The starting design is a 91-residue minibinder that lays two helices across the strands and loops of its target, single-stranded DNA-binding protein.

Target sequence: MINNVTLVGRLVRDPELKYTASNIANTKVTLAVNRRFKNATGEREADFINLVLWKQNAENFANWMHKGGLVGIVGSIQTRNYENQQGQRVYVTEVLVDHFQSLESRPENQSNQQHPRQPAPVQSRQENPFSNSKPMDISDDELPF

Starting design: DDDEADELDEMMDLLIDIMDALFDAQDALDDALELLQKLLKKAKKKGLDDLAKKVEKARKIVENAQNYYYDAQDIVAQMMREIAREKKKKQ

Co-folded model of the target and the binder:
């Protein structure tokens, strides 16, 4: 069944690569996503959404992305639920990332100083949903963090 | 006021560090669940039914602990939203 979410936002920290007891790569990181419209007081709010990546996807993400990096992700909403002590069903949400694409502008100084080499986007992994639409470059750097 | 903006930046940095620590705790619980599953398979293969029952009980308790850590992550994300909003008011 359809479970698909597309987000564009900035990482609040450098992703850290971890391995499970079975040596499966994993990374978790929070994505800051600015809302499109300002609220009643003229302020643009941000959402902080937890991402989970596994296996090669986790290794590539941790290698390519950095704190403050602008990224587009395509993934699925994963919910866990349980019954609390009051008998209420509680839902917890994270995004399992299927695909990502760095959306950073490529100023010469930024590429050389902040990140290990960023080769051309890797097309062999998947058809990236952002490649045709030229995502809106959010170059006005509104870092809510 | 520069001092107030610096304090909000420090609070955001703390929240980011707290979230990362909660991710680490969740990773440890995931590892514990994986190891408990391996132990369950071995106990069942050896016919150690009382051990298998205790493993299942421990696994359920660890799963419940995971839910509490997920709840904490949600609250931390809410606090990040609040601090981000306060920073924008000061700009």
């Amino acid at each position: 069944m359809i479970n698909n979410v597309t987000l564009v936002g900035r990482l609040v920290r450098d992703p850290e690569l971890k391995y499970t007891a079975s040596n499966i790569a994993n990374t978790k990181v929070t994505l800051a996503v600015n809302r499109r419209f300002k609220n009643a007081t003229g302020e643009r709010e941000a959402d902080f959404i937890n991402l989970v990546l596994w296996k090669q996807n986790a290794e590539n993400f941790a290698n390519w992305m950095h704190k403050g990096g602008l990224v587009g992700i395509v993934g699925s909403i994963q919910t866990r639920n349980y019954e609390n002590q009051q008998g209420q069903r509680v839902y917890v949400t994270e995004v399992l990332v299927d695909h990502f694409q760095s959306l950073e502008s490529r100023p010469e100084n930024q590429s050389n100083q902040q990140h290990p080499r960023q080769p051309a986007p890797v097309q062999s992994r998947q058809e990236n949903p952002f490649s045709n639409s030229k995502p809106m470059d959010i170059s006005d750097d509104e870092l809510p963090f | 006021d520069d001092d107030e903006a610096d304090e909000l930046d420090e609070m955001m940095d703390l929240l980011i560090d707290i979230m990362d620590a909660l991710f680490d705790a969740q990773d440890a619980l995931d590892d514990a669940l994986e190891l408990l599953q391996k132990l369950l398979k071995k106990a069942k293969k050896k016919g150690l039914d009382d051990l298998a029952k205790k493993v299942e009980k421990a696994r359920k308790i660890v799963e419940n602990a995971q839910n509490y850590y997920y709840d904490a992550q949600d609250i931390v994300a809410q606090m990040m939203r609040e601090i981000a909003r306060e920073k924008k008011k000061k700009q």

Every structure and outcome here reflects a computed prediction of the interface, with nothing measured in a laboratory.

On binder helix 1, I16, M19 and F23 rest against target V12, R13, K28, V29 and N50, while binder D20, D24 and D27 form salt bridges with target R13, K18 and K28. Farther along, binder D31, E34 and L35 meet target T20, A21 and S22. Helix 2 sets N67 and Y70 against target Y82 and R80, and gathers M80, R81 and A84 around target F48.

## Round 1: F23D/D27E

The calculation strongly disfavors F23D/D27E relative to the starting design. On helix 1, F23 had covered target K28, V29 and N50, and D27 had paired with target K18 and K28. The variant cannot be placed reliably. Trading an aromatic ring for a small charged group seems more disruptive than lengthening an acid, but the two effects are not separated.

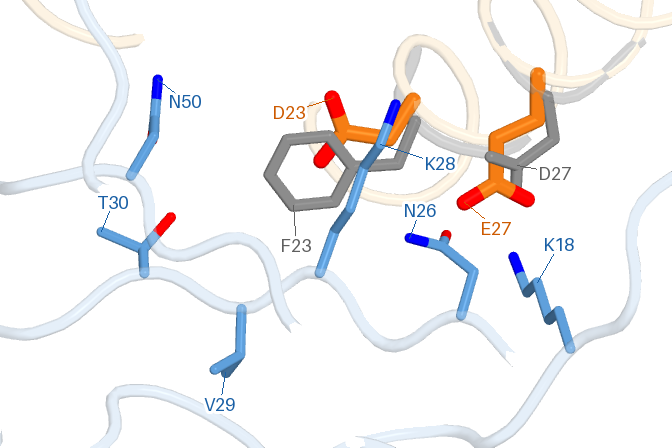
Binder edits F23D/D27E near target K18, K28, V29 and N50, with old side chains gray, new ones orange and target residues blue. Dashes in these pictures mark polar contacts in a single prediction; the description keeps to bonds found in a majority of the models.

## Round 2: Q26K/D31L

Q26K/D31L is expected to hurt badly. Binder Q26 had no consistent partner, whereas D31 lay against target T20 and A21 and hydrogen-bonded to the A21 backbone. A leucine side chain cannot make that bond, which may help explain why no dependable binding arrangement emerges.

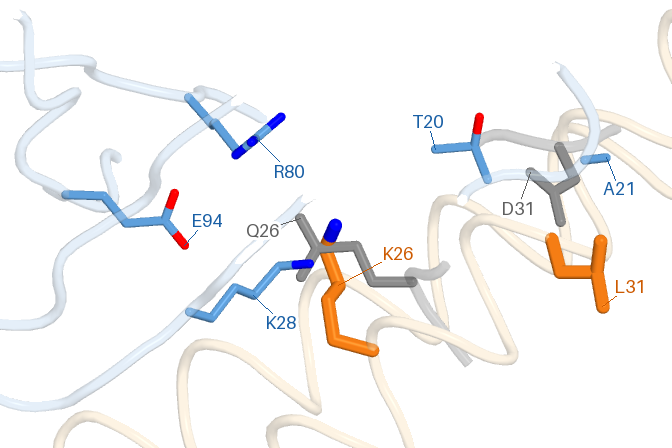
Binder edits Q26K/D31L with target T20, A21, K28, R80 and E94.

## Round 3: N67S/K87P

The helix 2 pair N67S/K87P is heavily disfavored. Binder S67 stays against target Y82 and adds a backbone hydrogen bond, while P87 meets target E43 where the lysine had only grazed the target's C-terminus. Elsewhere, binder M12 and R85 gain contacts and A84 loses target P144. These shifts do not explain so large a penalty, though proline's tendency to break helices might.

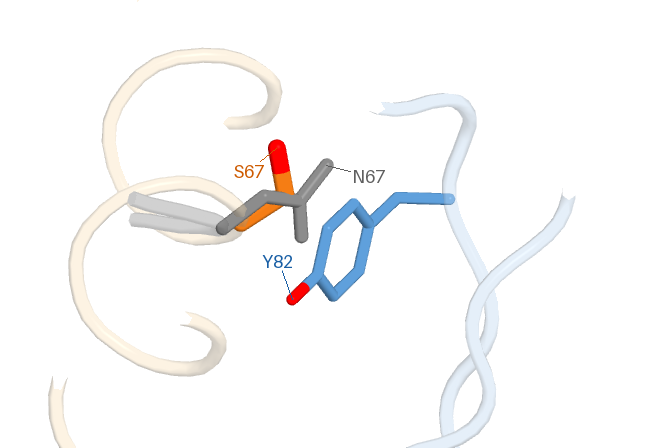
Binder edit N67S beside target Y82.

## Round 4: M19D/D20A

M19D/D20A is expected to hurt. Binder position 19 exchanges packing against target N50 for a hydrogen bond to target T30. Binder A20 still touches target R13 but has no charge to sustain the salt bridge. New polar contacts appear farther along helix 1, apparently without making up for these losses.

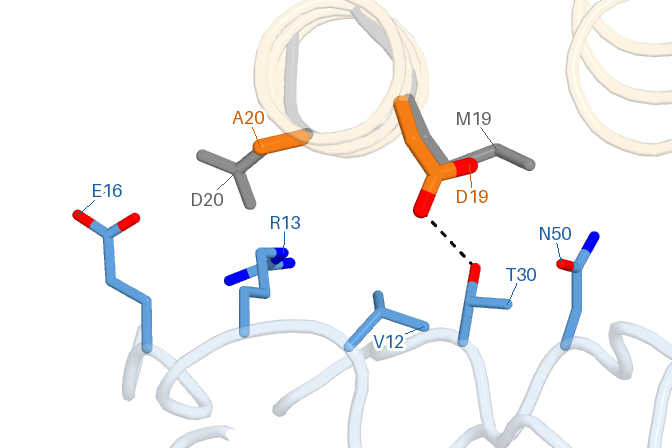
Binder edits M19D/D20A among target R13, E16, T30 and N50.

## Round 5: M19Q/A84L

With M19Q/A84L, the design is strongly disfavored. Binder M19 had rested on target N50, and A84 on target F48 and P144, but the variant's position is too uncertain to assign new contacts. Glutamine makes the first site more polar, and leucine may crowd the second. Either could be responsible.

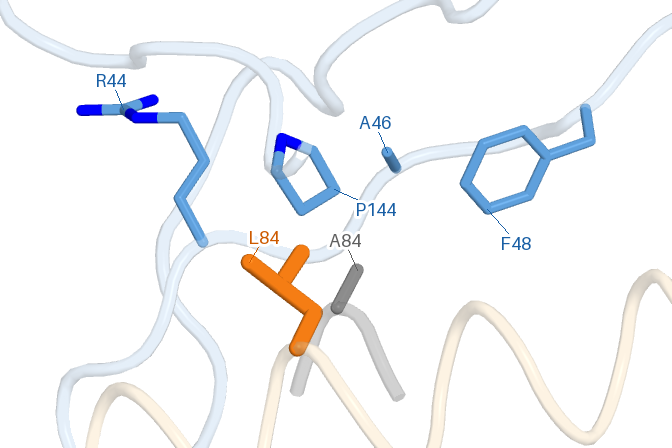
Binder edit A84L with target R44, A46, F48 and P144.

## Round 6: A77F/R85L

A77F/R85L is expected to hurt a great deal, so the starting design remains the running best. Both helix 2 residues had made only glancing contact, A77 with target F48 and R85 with target E43 and E45. No trustworthy placement is found for the variant. The added ring may be too bulky, or removing a positive charge near two glutamates may be costly.

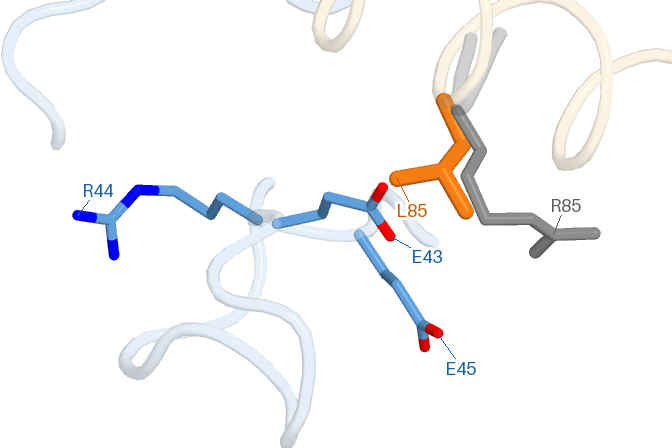
Binder edit R85L beside target E43, R44 and E45.

## Round 7: Q26R/R81A

The calculation favors Q26R/R81A, which becomes the running best. Where binder Q26 had no lasting contact, R26 lies along target K28 and forms a salt bridge with target E94, plausibly offsetting the repulsion from that lysine. On helix 2, A81 gives up the arginine's contact with target A46 but keeps F48. Binder M80 also reaches target V12, and binder R85 and K89 engage target E43. Neither edit can be credited alone, and both are carried forward.

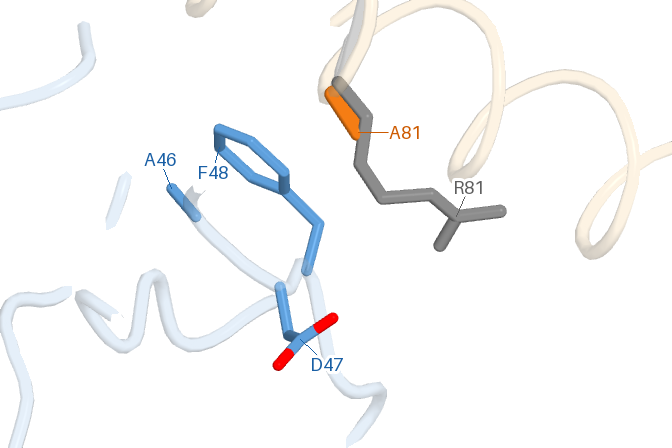
Binder edit R81A with target A46, D47 and F48.

## Round 8: M19N/D31N

Against the new running best, M19N/D31N is disfavored. Binder N19 hydrogen-bonds to target T30 and N50 in place of methionine's packing on N50. Binder N31 keeps the bond to the backbone of target A21, while its packing moves from A21 to T20. As in round 4, polar bonds at position 19 may be a poor substitute for nonpolar contact, although the lost charge at 31 could also matter.

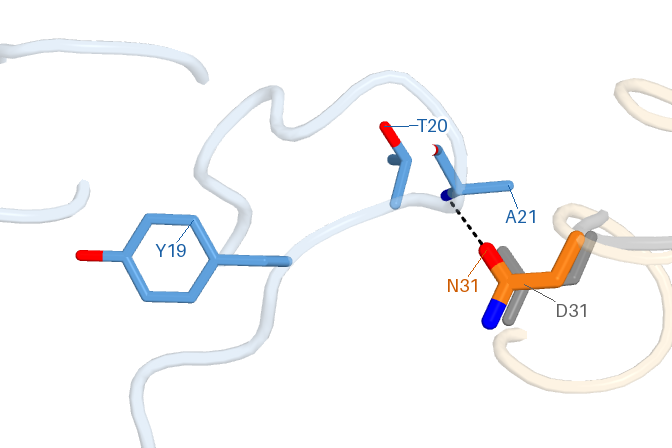
Binder edit D31N next to target Y19, T20 and A21.

## Round 9: R26N/A77I

R26N/A77I is expected to hurt. The shorter binder N26 only brushes target K28 and loses the salt bridge to target E94. Binder I77 sits more fully against target F48 than alanine did, and binder Q73 gains a hydrogen bond to target N50. The result is consistent with a useful role for arginine at 26, though the β-branched isoleucine could carry its own cost in a helix.

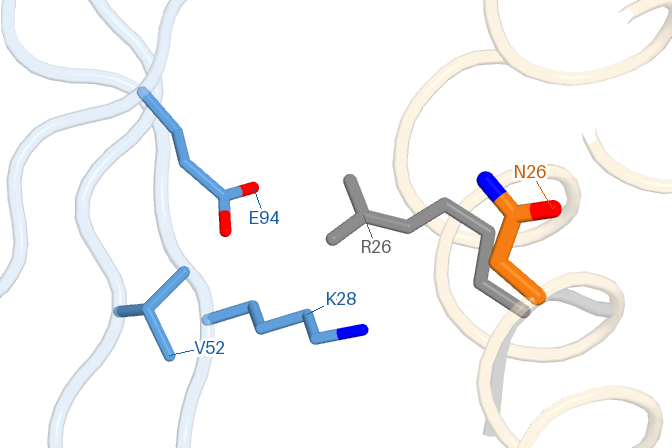
Binder edit R26N with target K28, V52 and E94.

## Round 10: A84D/K87M

The calculation is essentially indifferent to A84D/K87M, and the pair is not kept. Binder D84 retains target F48 but not P144, and M87 drops the lysine's faint contact with the target's C-terminus. Binder R85 picks up target E45, while K89 loses its salt bridge to target E43. This end of helix 2 seems to tolerate some rearrangement.

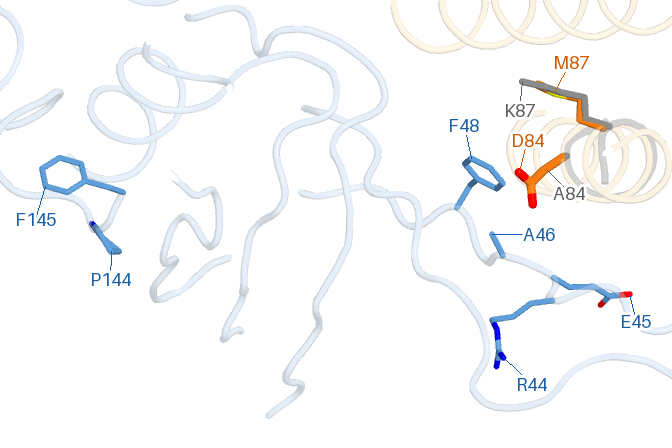
Binder edits A84D/K87M near target E45, F48, P144 and F145.

## Round 11: D13Y/A84R

D13Y/A84R is disfavored by a wide margin. Binder D13 had scarcely reached target K67, and A84 had nestled against target F48 and P144. The variant has no reliable fit to inspect. Since leucine and arginine at 84 both accompany large setbacks while aspartate does not, bulk there is a reasonable suspect, but the tyrosine may contribute.

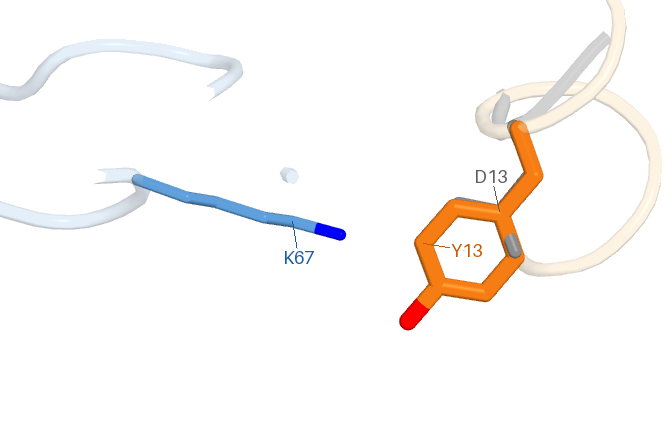
Binder edit D13Y near target K67, with the variant overlaid on the earlier design's pose.

## Round 12: A77L/A84D

A77L/A84D is expected neither to help nor to hurt, leaving the running best unchanged. Binder L77 reaches target F48 and N50, where alanine had only skimmed F48, and D84 preserves contact with target F48 and P144. Meanwhile, binder M80 leaves target V12, and R85 and K89 leave target E43. The gains and losses may roughly cancel.

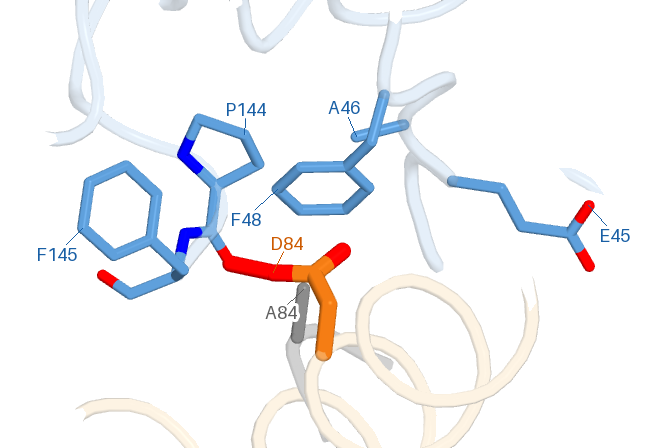
Binder edit A84D among target A46, F48, P144 and F145.

## Round 13: F23D/R26Y

The calculation sharply disfavors F23D/R26Y. The edits remove both the binder ring that covered target K28, V29 and N50 and the charge that paired with target E94, and no convincing complex is predicted. F23D has now fared poorly with two different partners, which suggests, without proving, that the phenylalanine is important.

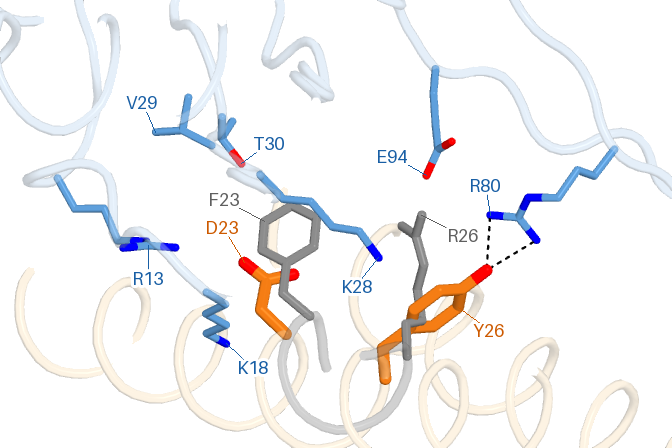
Binder edits F23D/R26Y with target K18, K28, V29, T30 and E94.

## Round 14: D30E/L35Y

D30E/L35Y comes out about level with the running best and is not adopted. Binder E30 makes the same salt bridge to target K28 as the aspartate, and Y35 leans on target A21 as the leucine did. Both helix 1 positions appear to have room for a larger side chain that does the same job.

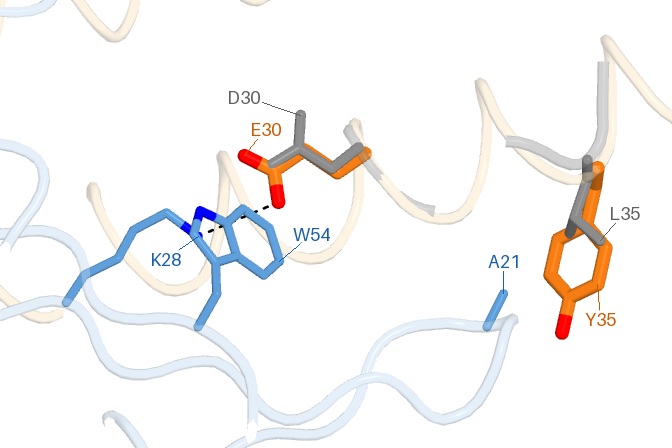
Binder edits D30E/L35Y with target A21, K28 and W54.

## Round 15: D71E/A77L

D71E/A77L is expected to help, and both edits join the running best. Binder D71 already touched and hydrogen-bonded to target Y82, and the longer E71 keeps these contacts while adding a backbone hydrogen bond. Binder L77 again turns a marginal contact with target F48 into packing on F48 and N50, and M80 again loses target V12. A77L brought no net gain alongside A84D, so the benefit may come from E71 or from the combination.

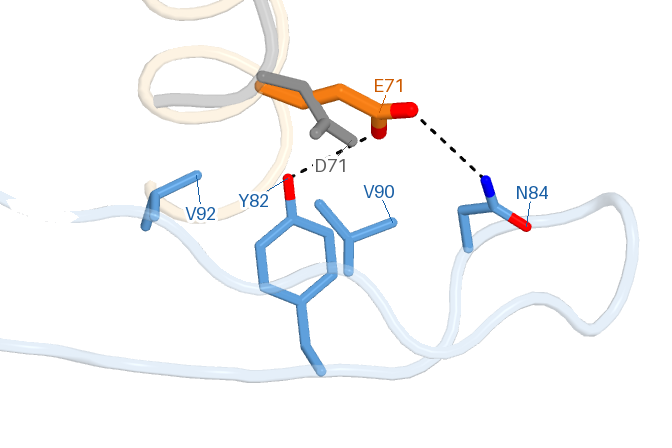
Binder edit D71E beside target Y82, N84, V90 and V92.

## Round 16: E34Y/M80Y

Compared with the updated running best, E34Y/M80Y is strongly disfavored. Binder E34 had hydrogen-bonded to both the side chain and the backbone of target S22, and M80 had lain against target F48. How the variant would sit is unresolved. A rigid tyrosine ring may fail to reproduce the glutamate's bonds, the methionine's flexible fit, or both.

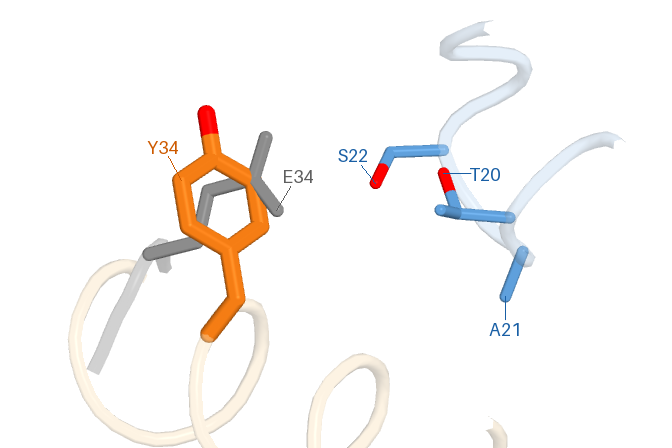
Binder edit E34Y next to target T20, A21 and S22.

## Round 17: D20G/K90A

D20G/K90A is expected to hurt severely. Binder D20 had packed against target R13 and formed a salt bridge with it, despite the like charge of target E16 nearby, while binder K90 had no regular partner. The prediction settles on no clear arrangement. Glycine is the likelier cause, since it removes the charge pair and tends to loosen a helix, but it is not tested alone.

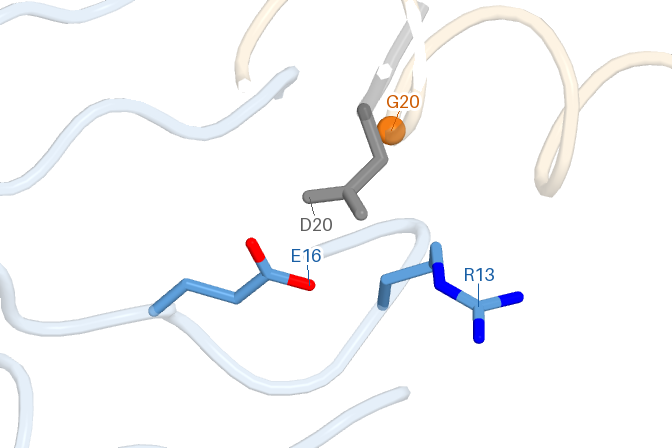
Binder edit D20G with target R13 and E16.

## What the target wants

The overall best design comes from round 15 and carries Q26R/D71E/A77L/R81A. The calculation strongly favors it over the start and predicts its interface with confidence.

Final design: DDDEADELDEMMDLLIDIMDALFDARDALDDALELLQKLLKKAKKKGLDDLAKKVEKARKIVENAQNYYYEAQDIVLQMMAEIAREKKKKQ

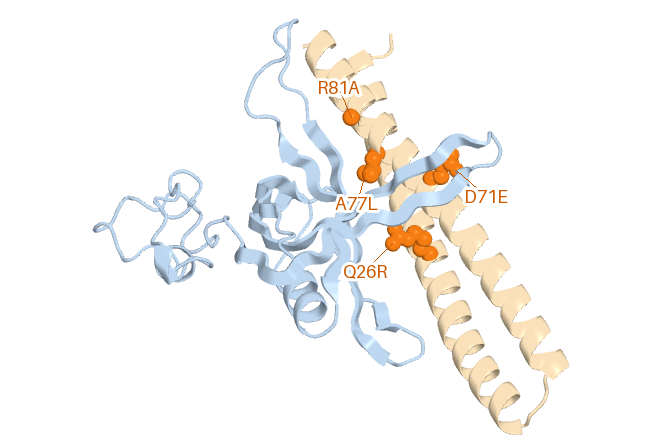
The whole final complex, with the target pale blue, the binder pale orange and side chains that differ from the start as orange spheres.

On binder helix 1, the predictions favor a nonpolar strip bordered by complementary charges. I16, M19 and the aromatic F23 supply the packing, acids at 20, 24 and 27 pair with target R13, K18 and K28, and a long positive side chain at 26 reaches target E94. Hydrogen-bond acceptors at binder 31 and 34 hold the target loop at A21 and S22.

On helix 2, the favored design uses N67, Y70 and E71 to combine packing with hydrogen bonds around target R80 and Y82. It surrounds target F48 with the nonpolar L77 and M80 and the small A81 and A84. There is some latitude in the binder, as glutamate at 30, tyrosine at 35 and aspartate at 84 appear in variants with little net change.

Because the edits come in pairs, cautions about single positions remain inferences. The predictions favor avoiding polar replacements at binder 19 and 23, loss of the acids at 20, 31 and 34 or the arginine at 26, aromatic rings at 77 and 80, large side chains at 84, and glycine or proline within the helices.